# Mutating a helical minibinder against a plasminogen kringle

An aspartate sits in a surface loop of this kringle domain from human plasminogen, amid aromatic side chains and close to a glutamate. A 72-residue minibinder is modelled against this site. Every structure and binding effect described here is computed, not measured.

Target sequence: ECMHCSGENYDGKISKTMSGLECQAWDSQSPHAHGYIPSKFPNKNLKKNYCRNPDRELRPWCFTTDPNKRWELCDIPRC

Starting binder: GGNMSEEEKFRLIKEIALEEAREILSPEEREKLLEGLDEFAREILERTEEFFEVDPELGREAATRNIKSALR

This is the structural model for those sequences.
């Protein structure tokens, strides 16, 4: 699976960051509390712990499961 | 409701940009940012305004993420 442009429409299943950390689930508030609530942004496809780009970042990203690293970009192949 | 005004969002984004620049940019790069700060902040606001409309704290986080990536 690959992404177009900044991956704003990426809907794949990569769930690891570029450094290899596992992503936190979007509907979880642990270890990182956040406001990217899937029910508030149904069109952003914030499913499970998949890398997504809900806010026009340069690449898809996720909150990480490392309590010392709030979020990180994901390494998604470009088309 | 209690939404932030466009001017308040713009000012907050500039504050965040300067704070992040202190950690990411060299002194020379910070001088360049200062010269174009308004244009930079306007672009960030255009990318993130919808999140400010939902929640000012969410807007702050989206803007911070965008700023960090843009400065790198």
């Amino acid at each position: 699976e690959c992404m177009h442009c900044s991956g704003e429409n990426y809907d794949g299943k990569i769930s690891k960051t570029m450094s290899g950390l596992e992503c936190q689930a979007w509907d979880s508030q642990s270890p990182h509390a956040h406001g990217y609530i899937p029910s508030k942004f149904p069109n952003k496809n914030l499913k499970k712990n998949y890398c997504r780009n809900p806010d026009r970042e340069l690449r898809p990203w996720c909150f990480t499961t490392d309590p010392n690293k709030r979020w990180e970009l994901c390494d998604i192949p470009r088309c | 409701g209690g939404n932030m005004s466009e001017e308040e969002k713009f000012r907050l984004i500039k504050e965040i940009a300067l704070e992040e620049a202190r950690e990411i940019l060299s002194p020379e790069e910070r001088e360049k940012l200062l010269e174009g700060l308004d244009e930079f902040a306007r672009e960030i606001l255009e990318r993130t305004e919808e999140f400010f409309e939902v929640d000012p704290e969410l807007g702050r986080e989206a803007a911070t993420r965008n700023i960090k990536s843009a400065l790198r």

Binder R65 forms a salt bridge with that aspartate, target D55, hydrogen bonds to Y36 and lies against E57, W61 and W71. Binder F51, V54 and L58 cover the target's Y36/F41 patch, while binder N66 and S69 hydrogen bond to its D55–E57 loop. Each candidate derives from the parent sequence, the best design so far. Mutations always refer to the binder.

## L58Q

L58Q gives a predicted loss. This helix 3 leucine rests on target G35, Y36 and F41, whereas the glutamine candidate cannot be placed reliably. A polar amide probably suits the aromatic patch poorly.

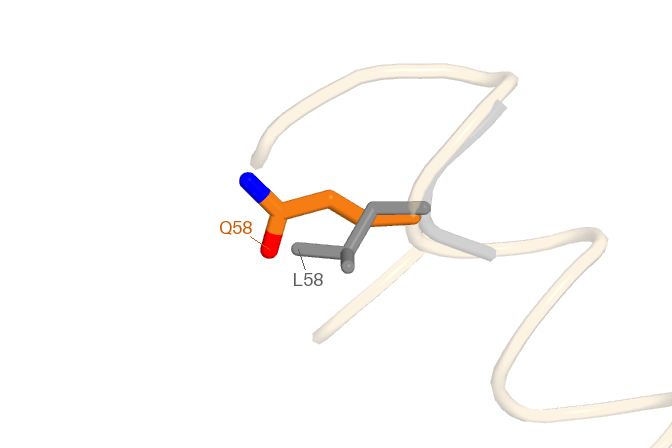
L58Q, with the old binder overlaid on the new pose: the old side chain is gray, the new one orange, and target residues, blue in other close-ups, are too distant to draw. Only one of the repeated predictions is pictured each time, with dashes for its possible hydrogen bonds; a bond that most other predictions lack is treated as absent in the text.

## V54Y+K68A

V54Y+K68A is predicted to be tolerated, without benefit. The helix 2 tyrosine keeps target F41 and reaches K40, while alanine gives up a glancing contact with target W71. The parent sequence stays.

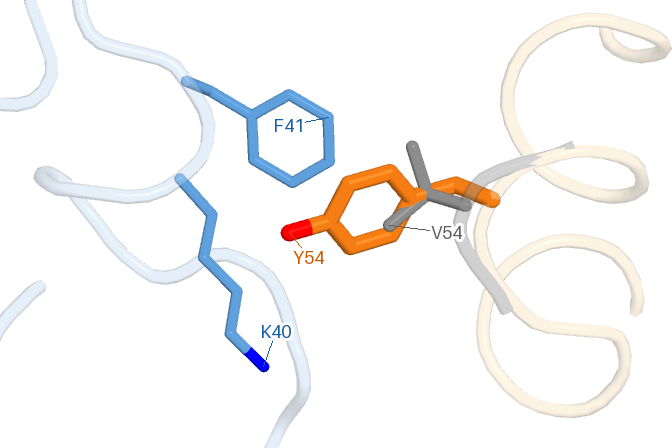
V54Y beside target K40 and F41.

## E39R+E49R+L58E

Predicted affinity is lower with E39R+E49R+L58E, and no dependable pose emerges. Neither replaced glutamate steadily touches the target, so the likeliest cause is the charge introduced at position 58, against target Y36 and F41.

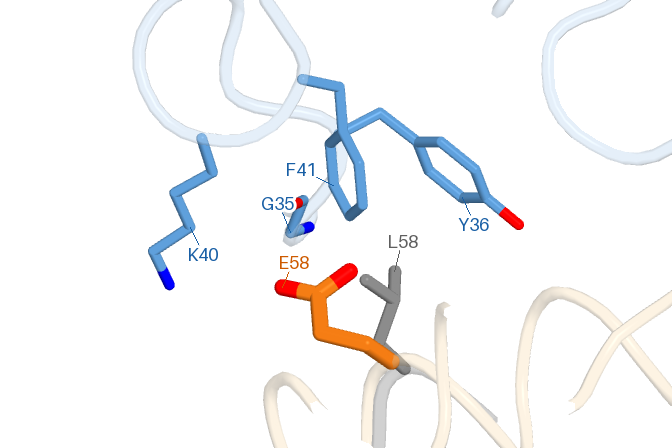
L58E with target G35, Y36, K40 and F41.

## E61W+R65H

E61W+R65H is a poorer predicted binder, with uncertain placement. These helix 3 mutations remove the salt bridges from binder E61 to target R70 and from binder R65 to target D55. Histidine, shorter and mostly neutral, is unlikely to replace arginine, although either mutation could be responsible.

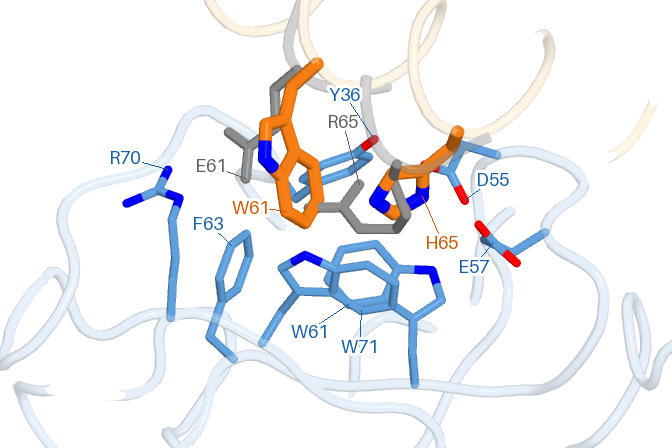
E61W+R65H among target Y36, D55, E57, W61, F63, R70 and W71.

## K9M+N66L

K9M+N66L leaves predicted affinity about level and is not retained. Position 9, in helix 1, has no steady target contact. Leucine 66 trades the hydrogen bond to the target D55 backbone for packing on D55 and E57, and binder R65 gains a salt bridge with E57, perhaps compensating.

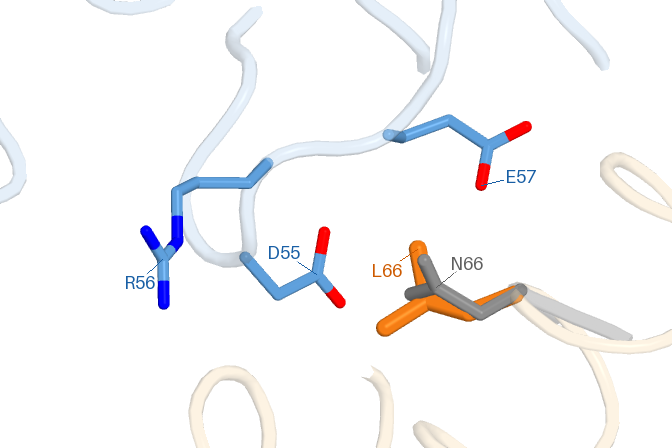
N66L beside target D55, R56 and E57.

## S69T

S69T brings a predicted gain and enters the parent sequence. Threonine preserves this helix 3 position's hydrogen bond to target E57, while its packing shifts from target L58 to E57. The added methyl group may improve the fit against the loop.

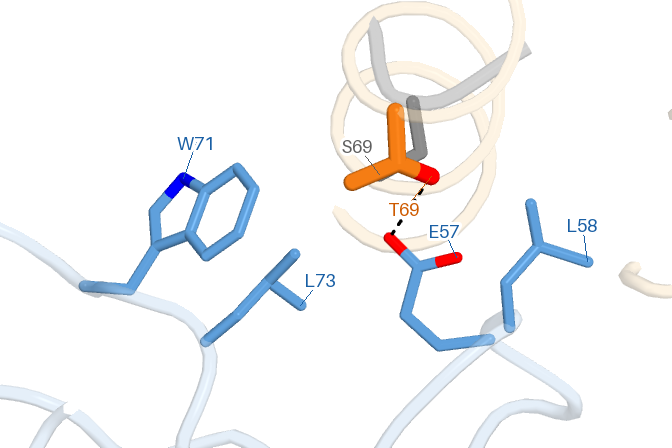
S69T with target E57, L58, W71 and L73.

## F51M+R60E

F51M+R60E produces a large predicted loss. Binder F51, in helix 2, spans target Y36, F41, P54 and D55, while binder R60 has no steady partner. The candidate lacks a credible pose, so contacts cannot separate the two effects.

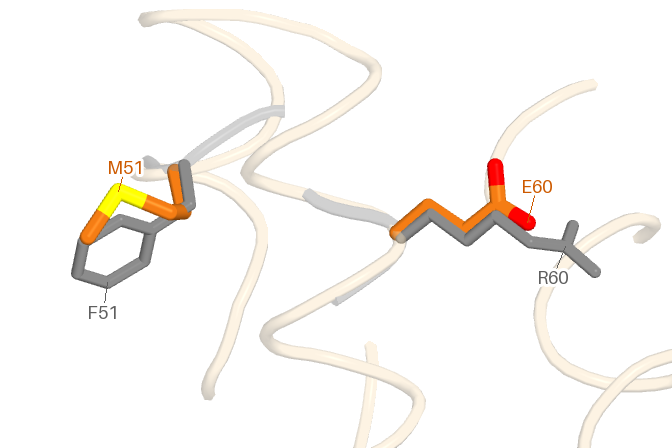
F51M+R60E, with the old binder overlaid on the new pose and no target residue nearby.

## N66M+T69A

N66M+T69A is predicted to be damaging. The hydrogen bonds to target D55 and E57 disappear and the binder docks differently, with A69 touching target W71 and bonding to it through the backbone. Removing both polar groups may release helix 3 from the acidic loop.

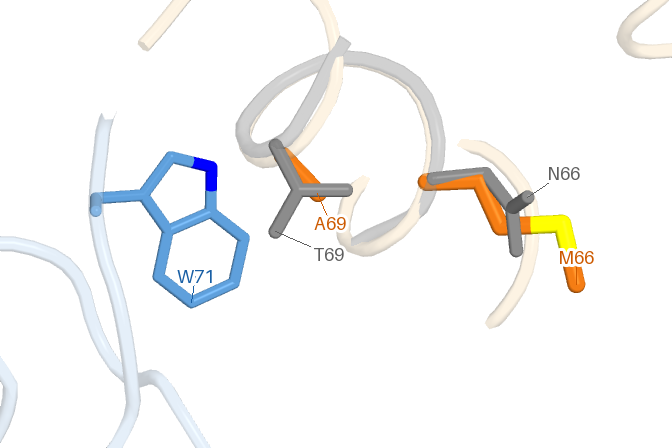
N66M+T69A near target W71, with the old binder overlaid on the new pose.

## R30F+R60V+N66Q

Predicted affinity is much higher with R30F+R60V+N66Q, and all three mutations are carried forward. The longer glutamine keeps the hydrogen bond to the target D55 backbone and also rests on E57, which gains a salt bridge with binder R65. Positions 30 and 60 make no steady target contact before or after. Q66 thus offers the most visible explanation, but its contribution is not isolated.

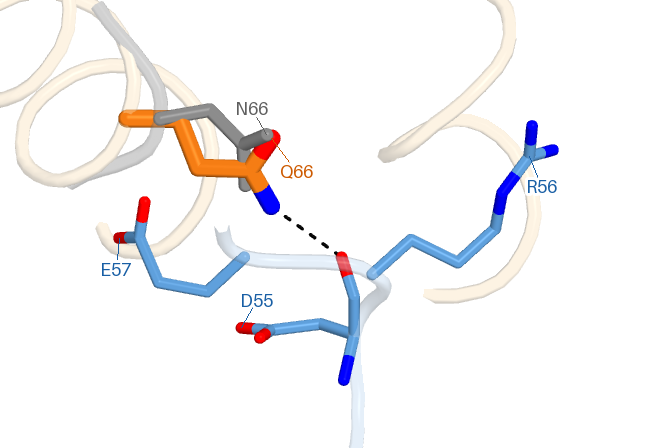
N66Q beside target D55, R56 and E57.

## L33F+F51L+Q66M

L33F+F51L+Q66M is a far poorer predicted binder, without a settled pose. Binder L33 lies outside the interface, but the other mutations remove both the ring facing target Y36 and F41 and the amide bonded to target D55. Together these losses may be too much.

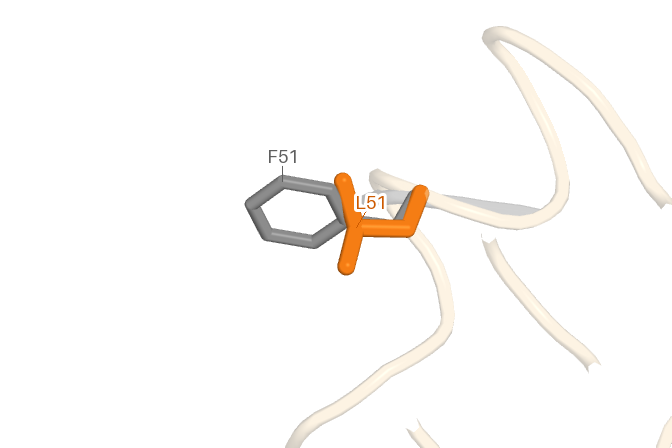
F51L, with the old binder overlaid on the new pose and no target residue in range.

## F51M+L58A

A large predicted loss follows F51M+L58A, and placement becomes unreliable. Both original side chains cover target Y36 and F41, so trimming them together plausibly leaves too little nonpolar contact.

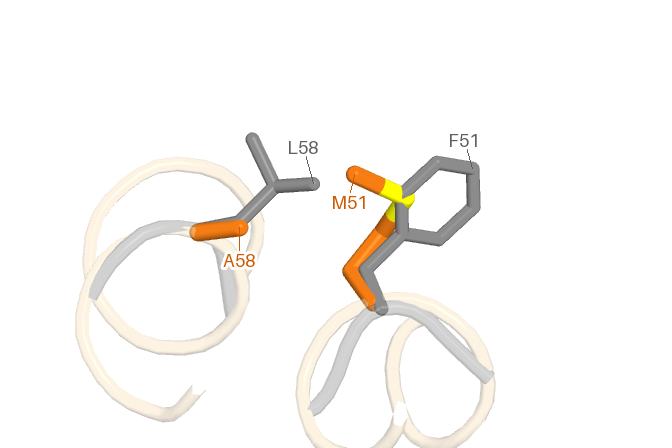
F51M+L58A, with the old binder overlaid on the new pose and the target too distant to draw.

## R65V+T69Y

R65V+T69Y is predicted to be severely damaging, and no convincing complex forms. Valine cannot reproduce arginine's salt bridges with target D55 and E57, and tyrosine may crowd target E57 and L58, where threonine fits. Either could explain the result.

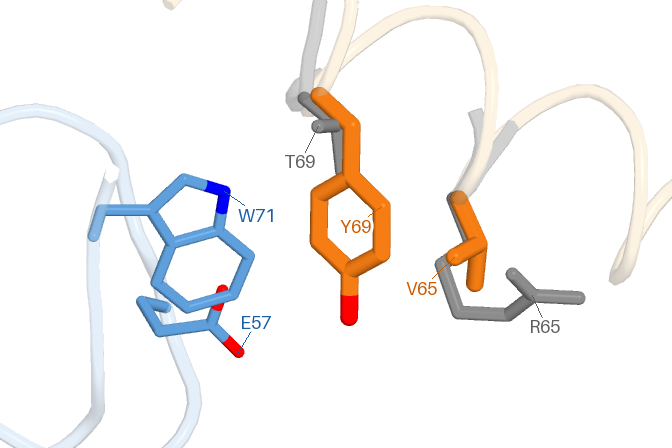
R65V+T69Y near target E57 and W71, with the old binder overlaid on the new pose.

## L33F+G36A+F51M

Predicted affinity is much lower for L33F+G36A+F51M, whose pose is uncertain. Of these helix 2 positions, only 51 steadily contacts the target in the parent sequence. The other mutations might disturb the binder's own packing.

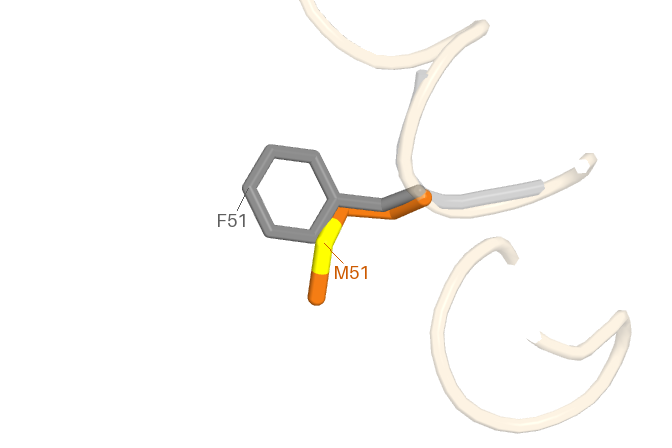
F51M, with the old binder overlaid on the new pose and no target residue nearby.

## F51M

F51M alone is predicted to be tolerated, though it is not retained. Methionine keeps target F41 and D55 but loses Y36 and P54, while binder E61 picks up Y36. The earlier losses involving F51M therefore appear to depend on the accompanying mutations, alone or in combination with it.

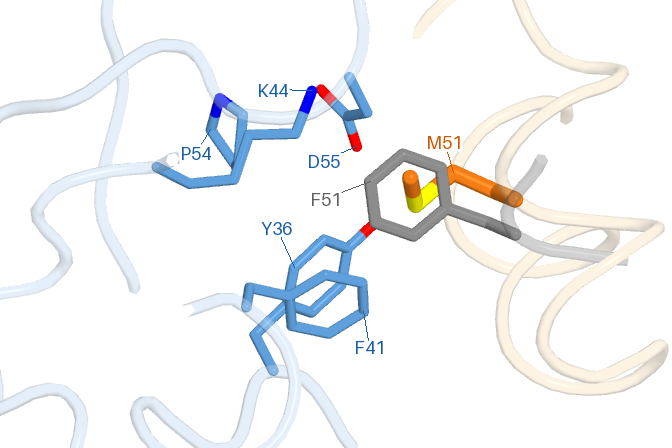
F51M with target Y36, F41, K44, P54 and D55.

## L58M

L58M makes little predicted difference, and the parent sequence stays. Methionine covers target G35, Y36 and F41 as leucine does, supporting the inference that this position needs nonpolar character more than one exact shape.

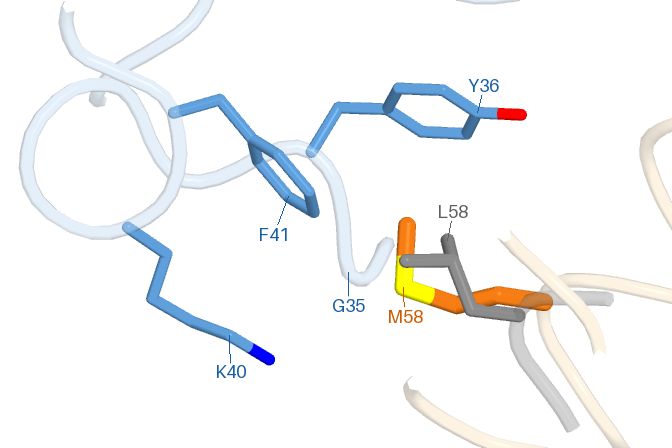
L58M with target G35, Y36, K40 and F41.

## Q66W

Q66W causes a large predicted loss. Tryptophan exchanges the hydrogen bond to target D55 for backbone-mediated bonds with R56 and E57. Binder R65 loses its salt bridge to target E57, binder K68 leaves target W71, and binder R47 approaches the similarly charged target R56. The bulky ring seems to make its contacts at its neighbours' expense.

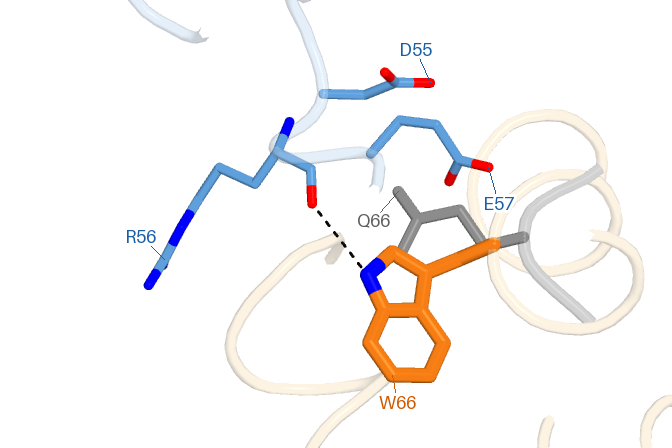
Q66W beside target D55, R56 and E57.

## E49R+T69S

Predicted affinity is essentially unchanged by E49R+T69S, which is not carried forward. Position 49 stays out of contact. Serine hydrogen bonds to target E57, whereas threonine in this parent sequence packs against target E57 and L58. Threonine's earlier advantage may depend on the surrounding sequence.

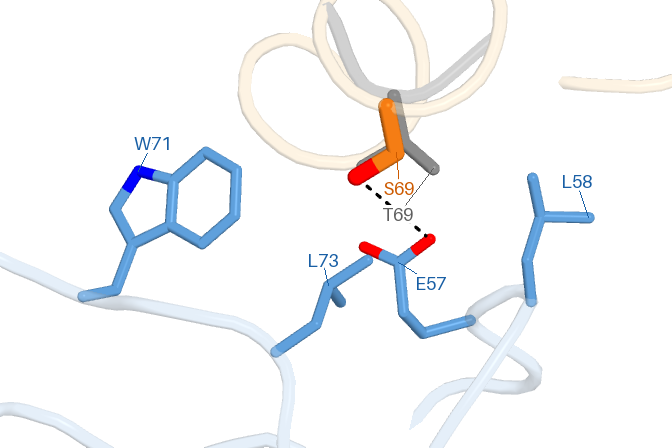
T69S with target E57, L58, W71 and L73.

## L58V+K68L

L58V+K68L is predicted to be slightly advantageous, and both mutations are kept. Valine still covers target G35, Y36 and F41, and leucine replaces lysine against target W71, a plausible match for that ring. Binder D55 gains a salt bridge with target K40, while binder F51 and E61 reach target K44 and Y36, respectively. Neither mutation can be credited alone.

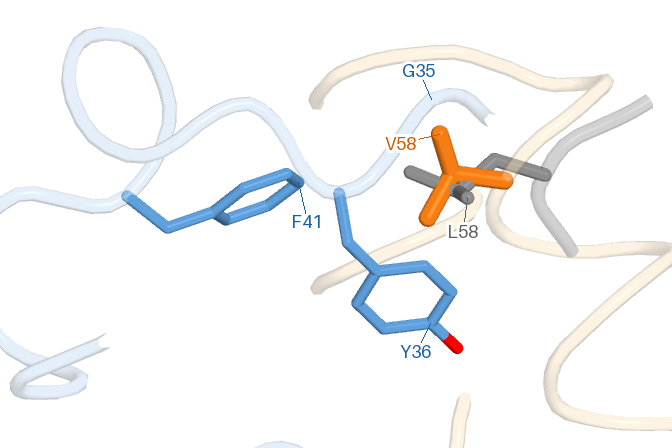
L58V against target G35, Y36 and F41.

## R30F+L58V+R60V+N66Q+K68L+S69T

The best design carries these six mutations. It is a far better predicted binder than the start, with a confidently modelled interface.

Final sequence: GGNMSEEEKFRLIKEIALEEAREILSPEEFEKLLEGLDEFAREILERTEEFFEVDPEVGVEAATRQILTALR

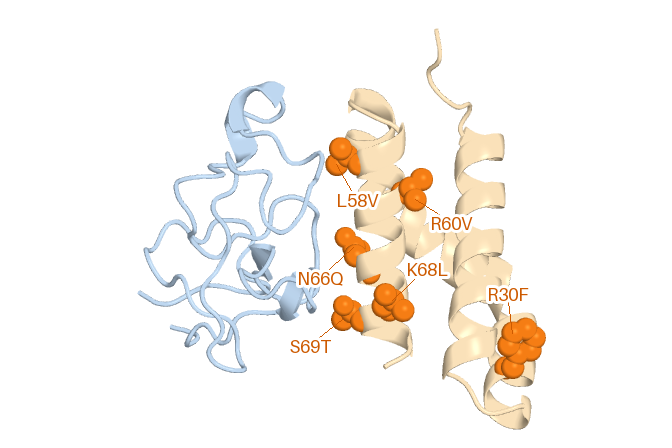
The final complex, with the target pale blue, the binder pale orange and side chains that differ from the start as orange spheres.

## What this target wants from a binder

At the target's Y36/F41 patch, the predictions favor nonpolar binder residues: phenylalanine or methionine at 51, and valine, leucine or methionine at 58. At the target's D55–E57 loop, they favor arginine at 65, glutamine at 66 and a small hydroxyl side chain at 69. The case for R65 rests on its contacts and on paired mutations, and leucine at 66 is tolerated in one background.

Around this core, the final model places binder L68 on target W71 and pairs binder E50, D55 and E61 with target K44, K40 and R70, respectively, though none of these contacts is tested alone.

The predictions disfavor a polar or charged residue at 58, tryptophan at 66, trimming 51 and 58 together, and removing the polar groups at both 66 and 69. Positions outside the interface also deserve care, since mutations there accompany large predicted changes in both directions.